# Designing a minibinder against AtsE

The target is the AtsE protein from Caulobacterales.

Target sequence: MIPDASTLVVVADGHRARLLEQPRLDGPLHDRPEWLAGLKPRHPHSSGAAPHEGDAHDRAEQAFVKDLAHKLEDVARVHSFDRLILVAPPRALGHLREALPKALADKVVGSDPHERVDATIMTLADVVRAVSHAAAA

Starting binder sequence: NSNLTKAEKLILSPFYQRFFELAVSALDILDAAKNGISKEDFEKLEKDMKELLKVYEKIKDQFSEEVKENVNRIRKRYKKLRKKYLSQ

Predicted complex (target, then binder):
Amino acid sequence: MIPDASTLVVVADGHRARLLEQPRLDGPLHDRPEWLAGLKPRHPHSSGAAPHEGDAHDRAEQAFVKDLAHKLEDVARVHSFDRLILVAPPRALGHLREALPKALADKVVGSDPHERVDATIMTLADVVRAVSHAAAA
Amino acid sequence: NSNLTKAEKLILSPFYQRFFELAVSALDILDAAKNGISKEDFEKLEKDMKELLKVYEKIKDQFSEEVKENVNRIRKRYKKLRKKYLSQ
Repeated sequence: MIPDASTLVVVADGHRARLLEQPRLDGPLHDRPEWLAGLKPRHPHSSGAAPHEGDAHDRAEQAFVKDLAHKLEDVARVHSFDRLILVAPPRALGHLREALPKALADKVVGSDPHERVDATIMTLADVVRAVSHAAAA
Repeated sequence: NSNLTKAEKLILSPFYQRFFELAVSALDILDAAKNGISKEDFEKLEKDMKELLKVYEKIKDQFSEEVKENVNRIRKRYKKLRKKYLSQ
């Protein structure tokens, strides 16, 4: 077991994202909102009255996740990390797995299929620990 | 948002966004240049590297050691490419 692997933790829900860095296995998590600079939510255009929203919301979520995947590629090129952990509800998780380029997808060591963007860092640390230990088994 | 700490608000500033843009631009040119580089792309890389290091110096105390090491790797790749380009 090598205790010095760095992990990028991606938390998303199809509208929002949060990145956390874990520089060492089982070490503290650090929020990195600056790593998402320039990433914008995608919303269906609104001119007052609400249009038919089902398909527009689906397209906006998929577009947001594609933007997130591209941002993650840039983050990985600038910040370097060995492992990726994905935390997102099942639909967003599926979109992320589809949108990630192979180089990033190969770094995914596990996932947590739940909506946790608003979770405390203590809760996320427990989630990351559980995912990391399951992957090591 | 109103929940952002003072450091988080500073990090979302134009300086950080500019750093990211310049680093990605430099890496794109460096990656494409593996088999040769046009004069236009080399001139853009030189300009972007100059500004990247200028912006980086203003905010580098906010970066982890891993990011600083990555900036050093970008600098080394640029220096190697520049040496090769100028020797032709």

Every structure here, and every gain, loss or lack of change, is estimated by computation rather than measured.

Variant 1. A23D+D31W+V67K+R73H ranks lower than the starting design, which remains the current lead. Two mutations lie in the binder's first helix and two in its third. Neither design can be placed reliably on the target, so contacts cannot explain the difference.

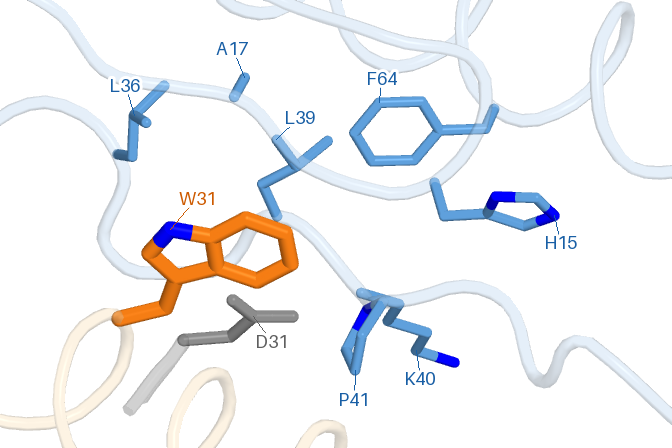
D31W near target His15, Leu36 and Phe64, with the earlier binder overlaid on the new pose, the old side chain gray, the new one orange and target residues blue. Dashes in these pictures mark polar contacts in a single prediction; the text goes by what most predictions agree on, which may be fewer bonds.

Variant 2. F20L outperforms the start in silico by a wide margin and becomes the current lead. The binder now has a defined position, with Leu20 of its first helix resting against target Asp74, Val75 and Val78. Leucine is hydrophobic like phenylalanine but smaller, and probably fits this valine-lined surface better than a rigid ring does.

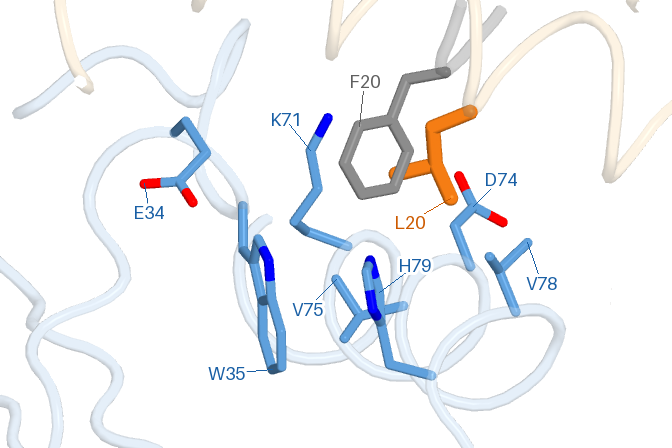
F20L beside target Asp74, Val75 and Val78.

Variant 3. E66K is computed to be favorable and is carried forward. In the binder's third helix, Glu66 lies against target Ser80 and near the similarly charged target Glu21, whereas Lys66 forms a salt bridge with target Asp82. Trading repulsion for attraction is the likely benefit. Binder Gln17 also gains hydrogen bonds to target Lys71 and the backbone of target Glu34 and Trp35.

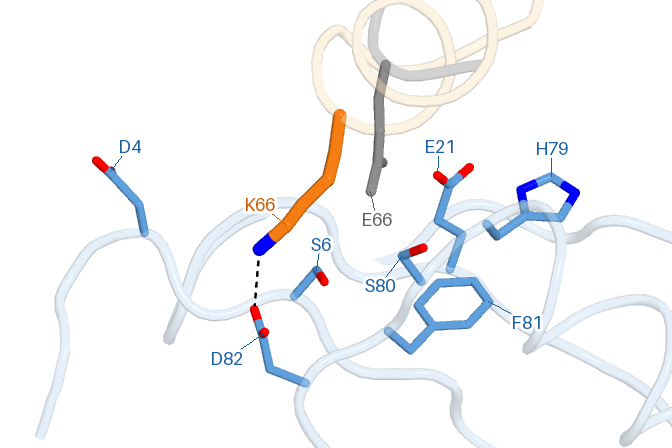
E66K with target Glu21, Ser80 and Asp82.

Variant 4. K6P+D41N+Q62H+R82K ranks about level with the current lead and is not kept. Pro6 removes binder Lys6's charge from beside target Arg18, but also gives up most of its packing against target Pro33. Binder position 62 loses a faint contact with target Arg32, while positions 41 and 82 stay off the interface. Binder Gln17 loses its recent hydrogen bonds, so these may matter little, or gains and losses may cancel.

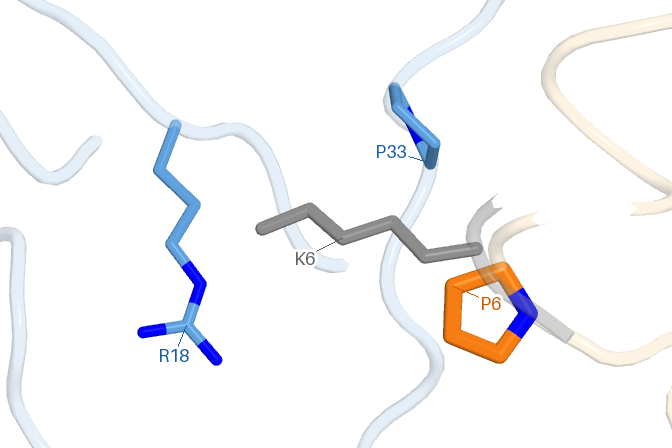
K6P next to target Arg18 and Pro33.

Variant 5. K9I+V24Y+D28I+F63N ranks far lower and has no dependable placement. In the current lead, binder Lys9 hydrogen-bonds to the backbone of target Asp31, binder Val24 meets target Asp74, binder Asp28 pairs with target Arg77, and binder Phe63 lies against target His79. With all of these disturbed together, no single mutation can be blamed.

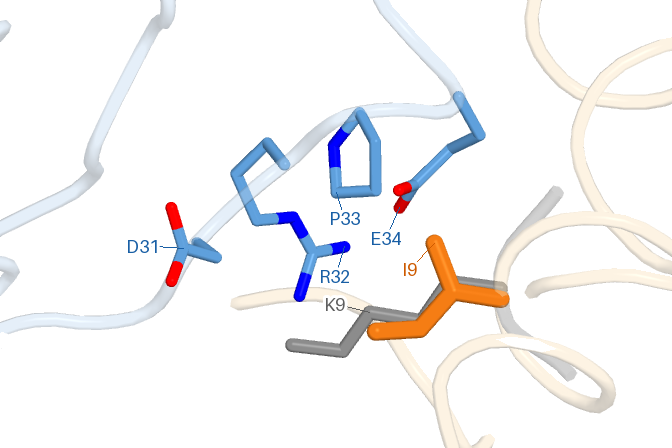
K9I near target Asp31, Arg32, Pro33 and Glu34, with the variant overlaid on the earlier pose.

Variant 6. S2A+Q17R+L20M+L27F underperforms heavily in silico. Binder Arg17 lacks the glutamine's hydrogen bonds and only grazes target Ala37 and Gly38, while Met20 keeps just target Val78 among the leucine's partners. Binder Phe27 reaches target Val78 as well as Arg77, and binder Ala2 loses a marginal contact. The thinner interface at positions 17 and 20 is a plausible cause, though neither mutation is tested alone.

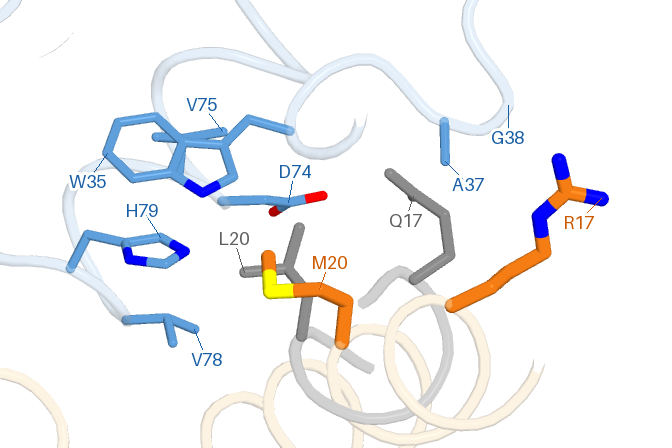
L20M and Q17R among target Trp35, Ala37, Gly38 and Val78.

Variant 7. Y16R ranks higher and joins the current lead. Binder Tyr16 packs against target Glu34, Trp35 and His79, hydrogen-bonding to the last; Arg16 instead lies along target Glu34 and Arg32, despite the latter's positive charge. The gain may come from an accompanying shift of the whole binder, which lets its Ser13 hydrogen-bond to target Glu34 and its Leu20 reach target Trp35. Binder Lys6 also leaves target Arg18 and Pro33, and binder Lys9 loses its bond to the target backbone.

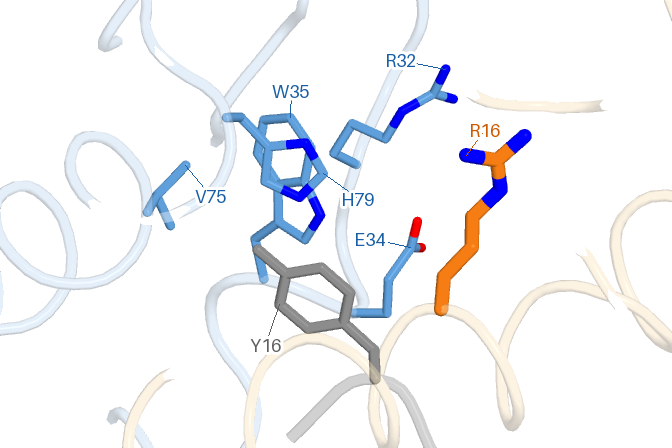
Y16R with target Arg32, Glu34, Trp35 and His79.

Variant 8. S64L is computed to be roughly neutral, so the current lead stands. In a binder loop, Ser64 has no lasting contact, whereas Leu64 settles against target Pro23. Binder Lys66 also gains a hydrogen bond to target Ser6 and packing against target Ser80. Added contacts, then, do not always raise a design's rank.

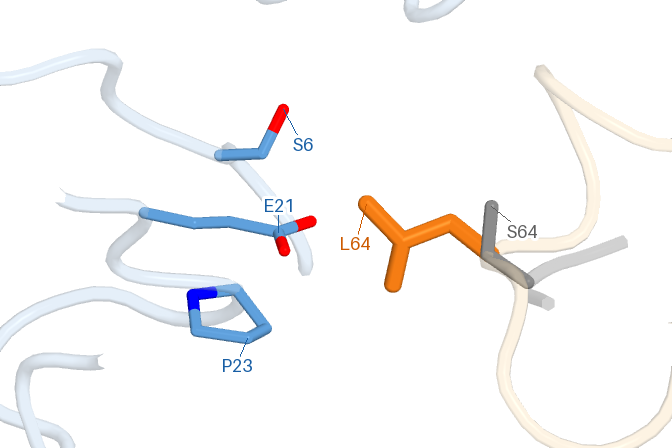
S64L near target Ser6, Glu21 and Pro23.

Variant 9. Q17Y+F19Y+L20A+N70Q is computed to be strongly unfavorable, and the binder's position becomes uncertain. In the current lead, binder Gln17, Phe19 and Leu20 cover a patch that includes target Glu34, Trp35, Val78 and His79, while binder Asn70 hydrogen-bonds to the backbone of target Arg77 and Val78. Alanine is probably too small to replace Leu20, but the other mutations may contribute too.

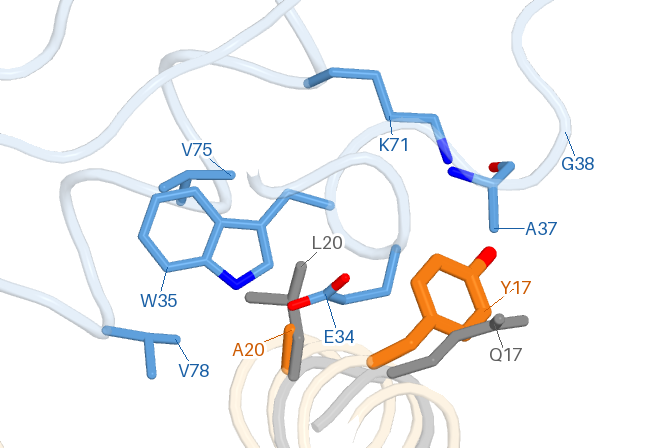
Q17Y and L20A near target Glu34, Trp35, Val75 and Val78, with the variant overlaid on the earlier pose.

Variant 10. D28E underperforms the current lead in silico. Binder Asp28 forms a salt bridge with target Arg77; the longer Glu28 loses it and sits near the negatively charged target Asp74. The binder's own Arg77 also comes close to target Arg77. Since the mutation preserves charge, the reach of the side chain appears to be what matters.

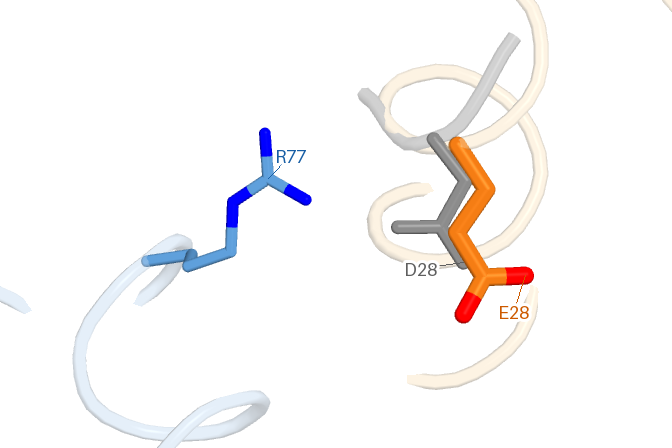
D28E beside target Arg77.

Variant 11. With Q17F, the design ranks far lower. Binder Gln17 packs against target Glu34 and Ala37, but Phe17 retains only Ala37. Target Glu34 loses its hydrogen bond from binder Ser13, although it gains a salt bridge with binder Arg16. A bulky nonpolar ring seems poorly suited to this partly polar site.

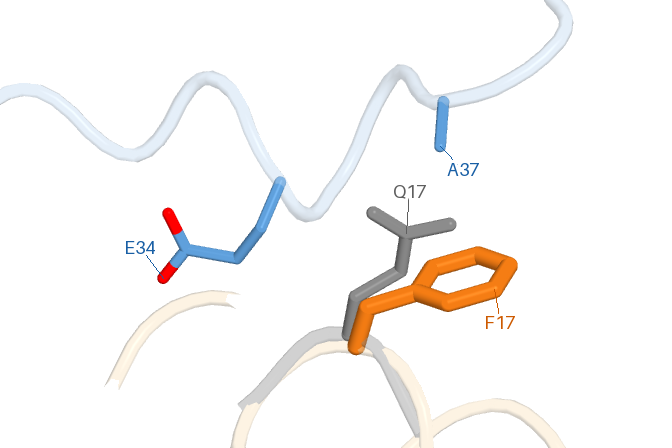
Q17F with target Glu34 and Ala37.

Variant 12. Q17V is computed to be unfavorable. Binder Val17 keeps the glutamine's packing partners, target Glu34 and Ala37, yet the hydrogen bond from binder Ser13 to Glu34 disappears again. Both a small and a large hydrophobic replacement lose this bond, which suggests that flexible, polar glutamine helps maintain the local geometry.

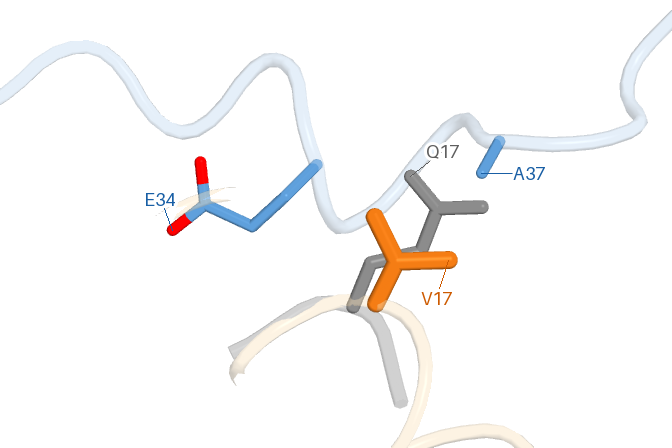
Q17V next to target Glu34 and Ala37.

Variant 13. Q62H+F63L+S64L+R73K outperforms the current lead in silico and replaces it. In the binder loop, Leu63 only brushes target His79, against which Phe63 packs, and Leu64 lightly meets target Ser6, Glu21 and Pro23. Binder positions 62 and 73 have no persistent contact before or after. Elsewhere, binder Arg16 gains a salt bridge with target Glu34, and binder Lys66 engages target Ser6 and Ser80. S64L alone gives those Lys66 contacts without a gain, so the other mutations probably contribute, though their shares cannot be separated.

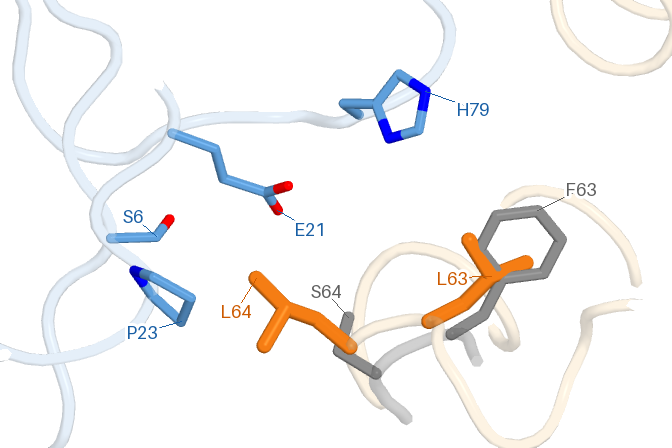
F63L and S64L with target Ser6, Glu21, Pro23 and His79.

Variant 14. L20F, a return to the starting residue, ranks lower. Binder Phe20 keeps the leucine's contacts with target Trp35, Val75 and Val78 and adds Asp74 and His79. However, target Glu34 loses its hydrogen bond from binder Ser13 and its salt bridge with binder Arg16, while binder Asp28 approaches the like charge of target Asp74. The larger ring seems to fit only at its neighbors' expense.

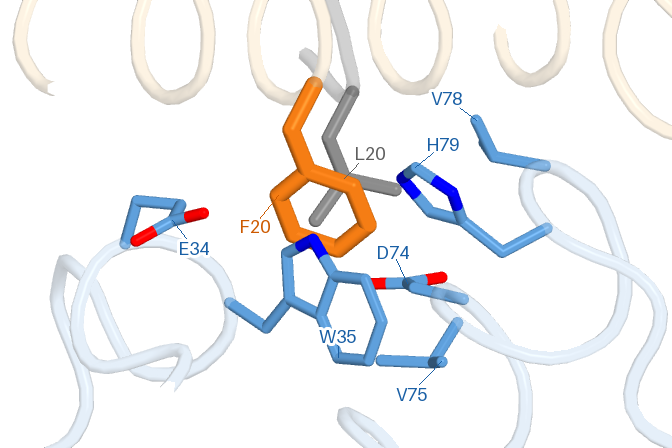
L20F among target Trp35, Asp74, Val75, Val78 and His79.

Variant 15. L20T underperforms in silico. Binder Thr20 hydrogen-bonds to target His79 but gives up the leucine's packing against target Trp35, Val75 and Val78. Binder Arg16 also loses its packing against target Arg32 and its salt bridge with target Glu34. The new polar bond apparently cannot make up for these losses.

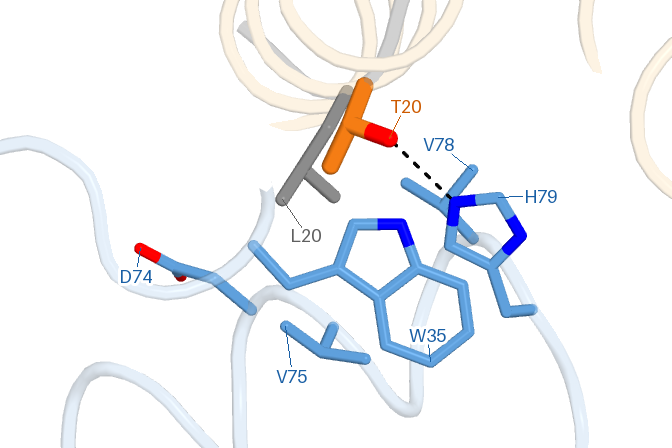
L20T beside target Trp35, Val75, Val78 and His79.

Variant 16. A23G+L27V+D28A+K66E is computed to be highly unfavorable, with no reliable binding arrangement. The mutations trim binder Ala23 and Leu27, which rest on target Val78 and Arg77 respectively, and remove the charge that binder Asp28 offers to Arg77. They also put an acid back where binder Lys66 pairs with target Asp82. Any of these could hurt, and glycine may also destabilize the helix.

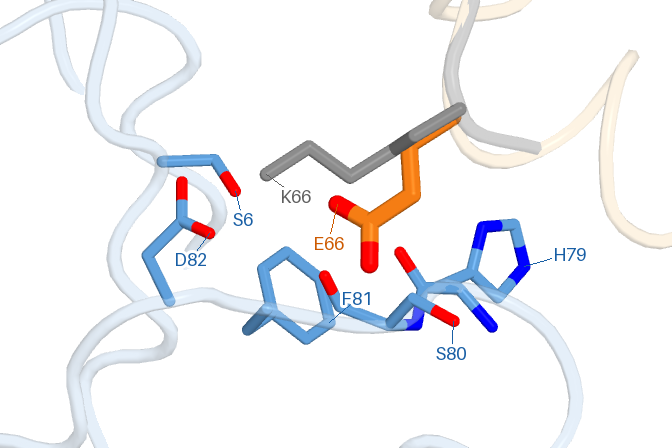
K66E near target Ser6, Ser80 and Asp82, with the variant overlaid on the earlier pose.

Variant 17. S13N+F19K+L20F+L64W ranks far lower and cannot be positioned with confidence. It alters binder Ser13, the hydrogen-bond partner of target Glu34, and introduces a charge where binder Phe19 covers target Val78 and His79. It also enlarges binder residues 20 and 64. L20F is unfavorable alone, but the steeper fall here suggests further harm from the other mutations.

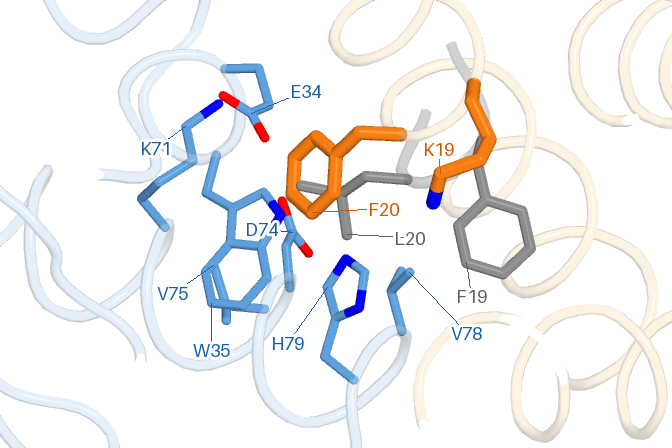
L20F and F19K with target Trp35, Val75, Val78 and His79.

The best design overall is variant 13, which ranks far higher than the start and has a confidently predicted interface. It carries Y16R+F20L+Q62H+F63L+S64L+E66K+R73K.

Final binder sequence: NSNLTKAEKLILSPFRQRFLELAVSALDILDAAKNGISKEDFEKLEKDMKELLKVYEKIKDHLLEKVKENVNKIRKRYKKLRKKYLSQ

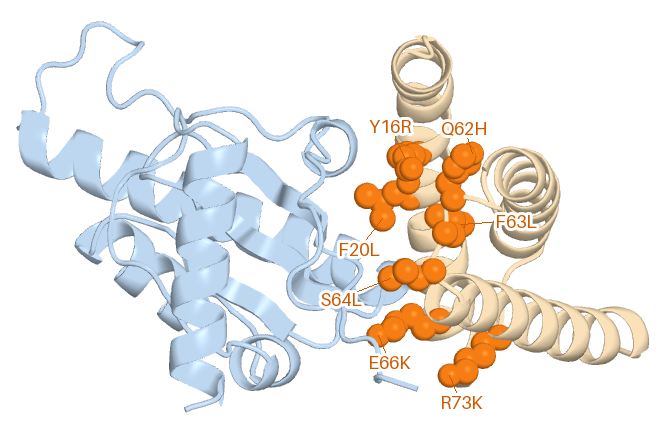
The whole final complex, with the target pale blue, the binder pale orange and side chains that differ from the start as orange spheres.

The predictions favor a binder whose first helix lays a hydrophobic face across target Trp35, Val75, Val78 and His79. The clearest preference is for a medium-sized aliphatic side chain at binder position 20, where leucine outranks both phenylalanine and threonine. Binder Phe19, Ala23, Val24 and Leu27 extend this face, although none is tested alone.

Around that center, the predictions favor well-placed polar groups. Binder Ser13, Arg16 and Gln17 gather around target Glu34, and binder Asp28 and Asp31 pair with target Arg77. From the binder's third helix, Lys66 supplies a positive charge to target Asp82, Val67 rests on target His79, and Asn70 hydrogen-bonds to target Ser80 and the Val78 backbone. Single mutations support the binder's Arg16, Gln17, Asp28 and Lys66; the other roles are inferred mainly from modelled contacts.

The binder changes that the predictions disfavor are an aromatic or small polar residue at position 20, a hydrophobic residue at 17, a longer acid at 28 and a negative charge at 66. Extra packing appears to be a poor trade when it disrupts the polar contacts around target Glu34.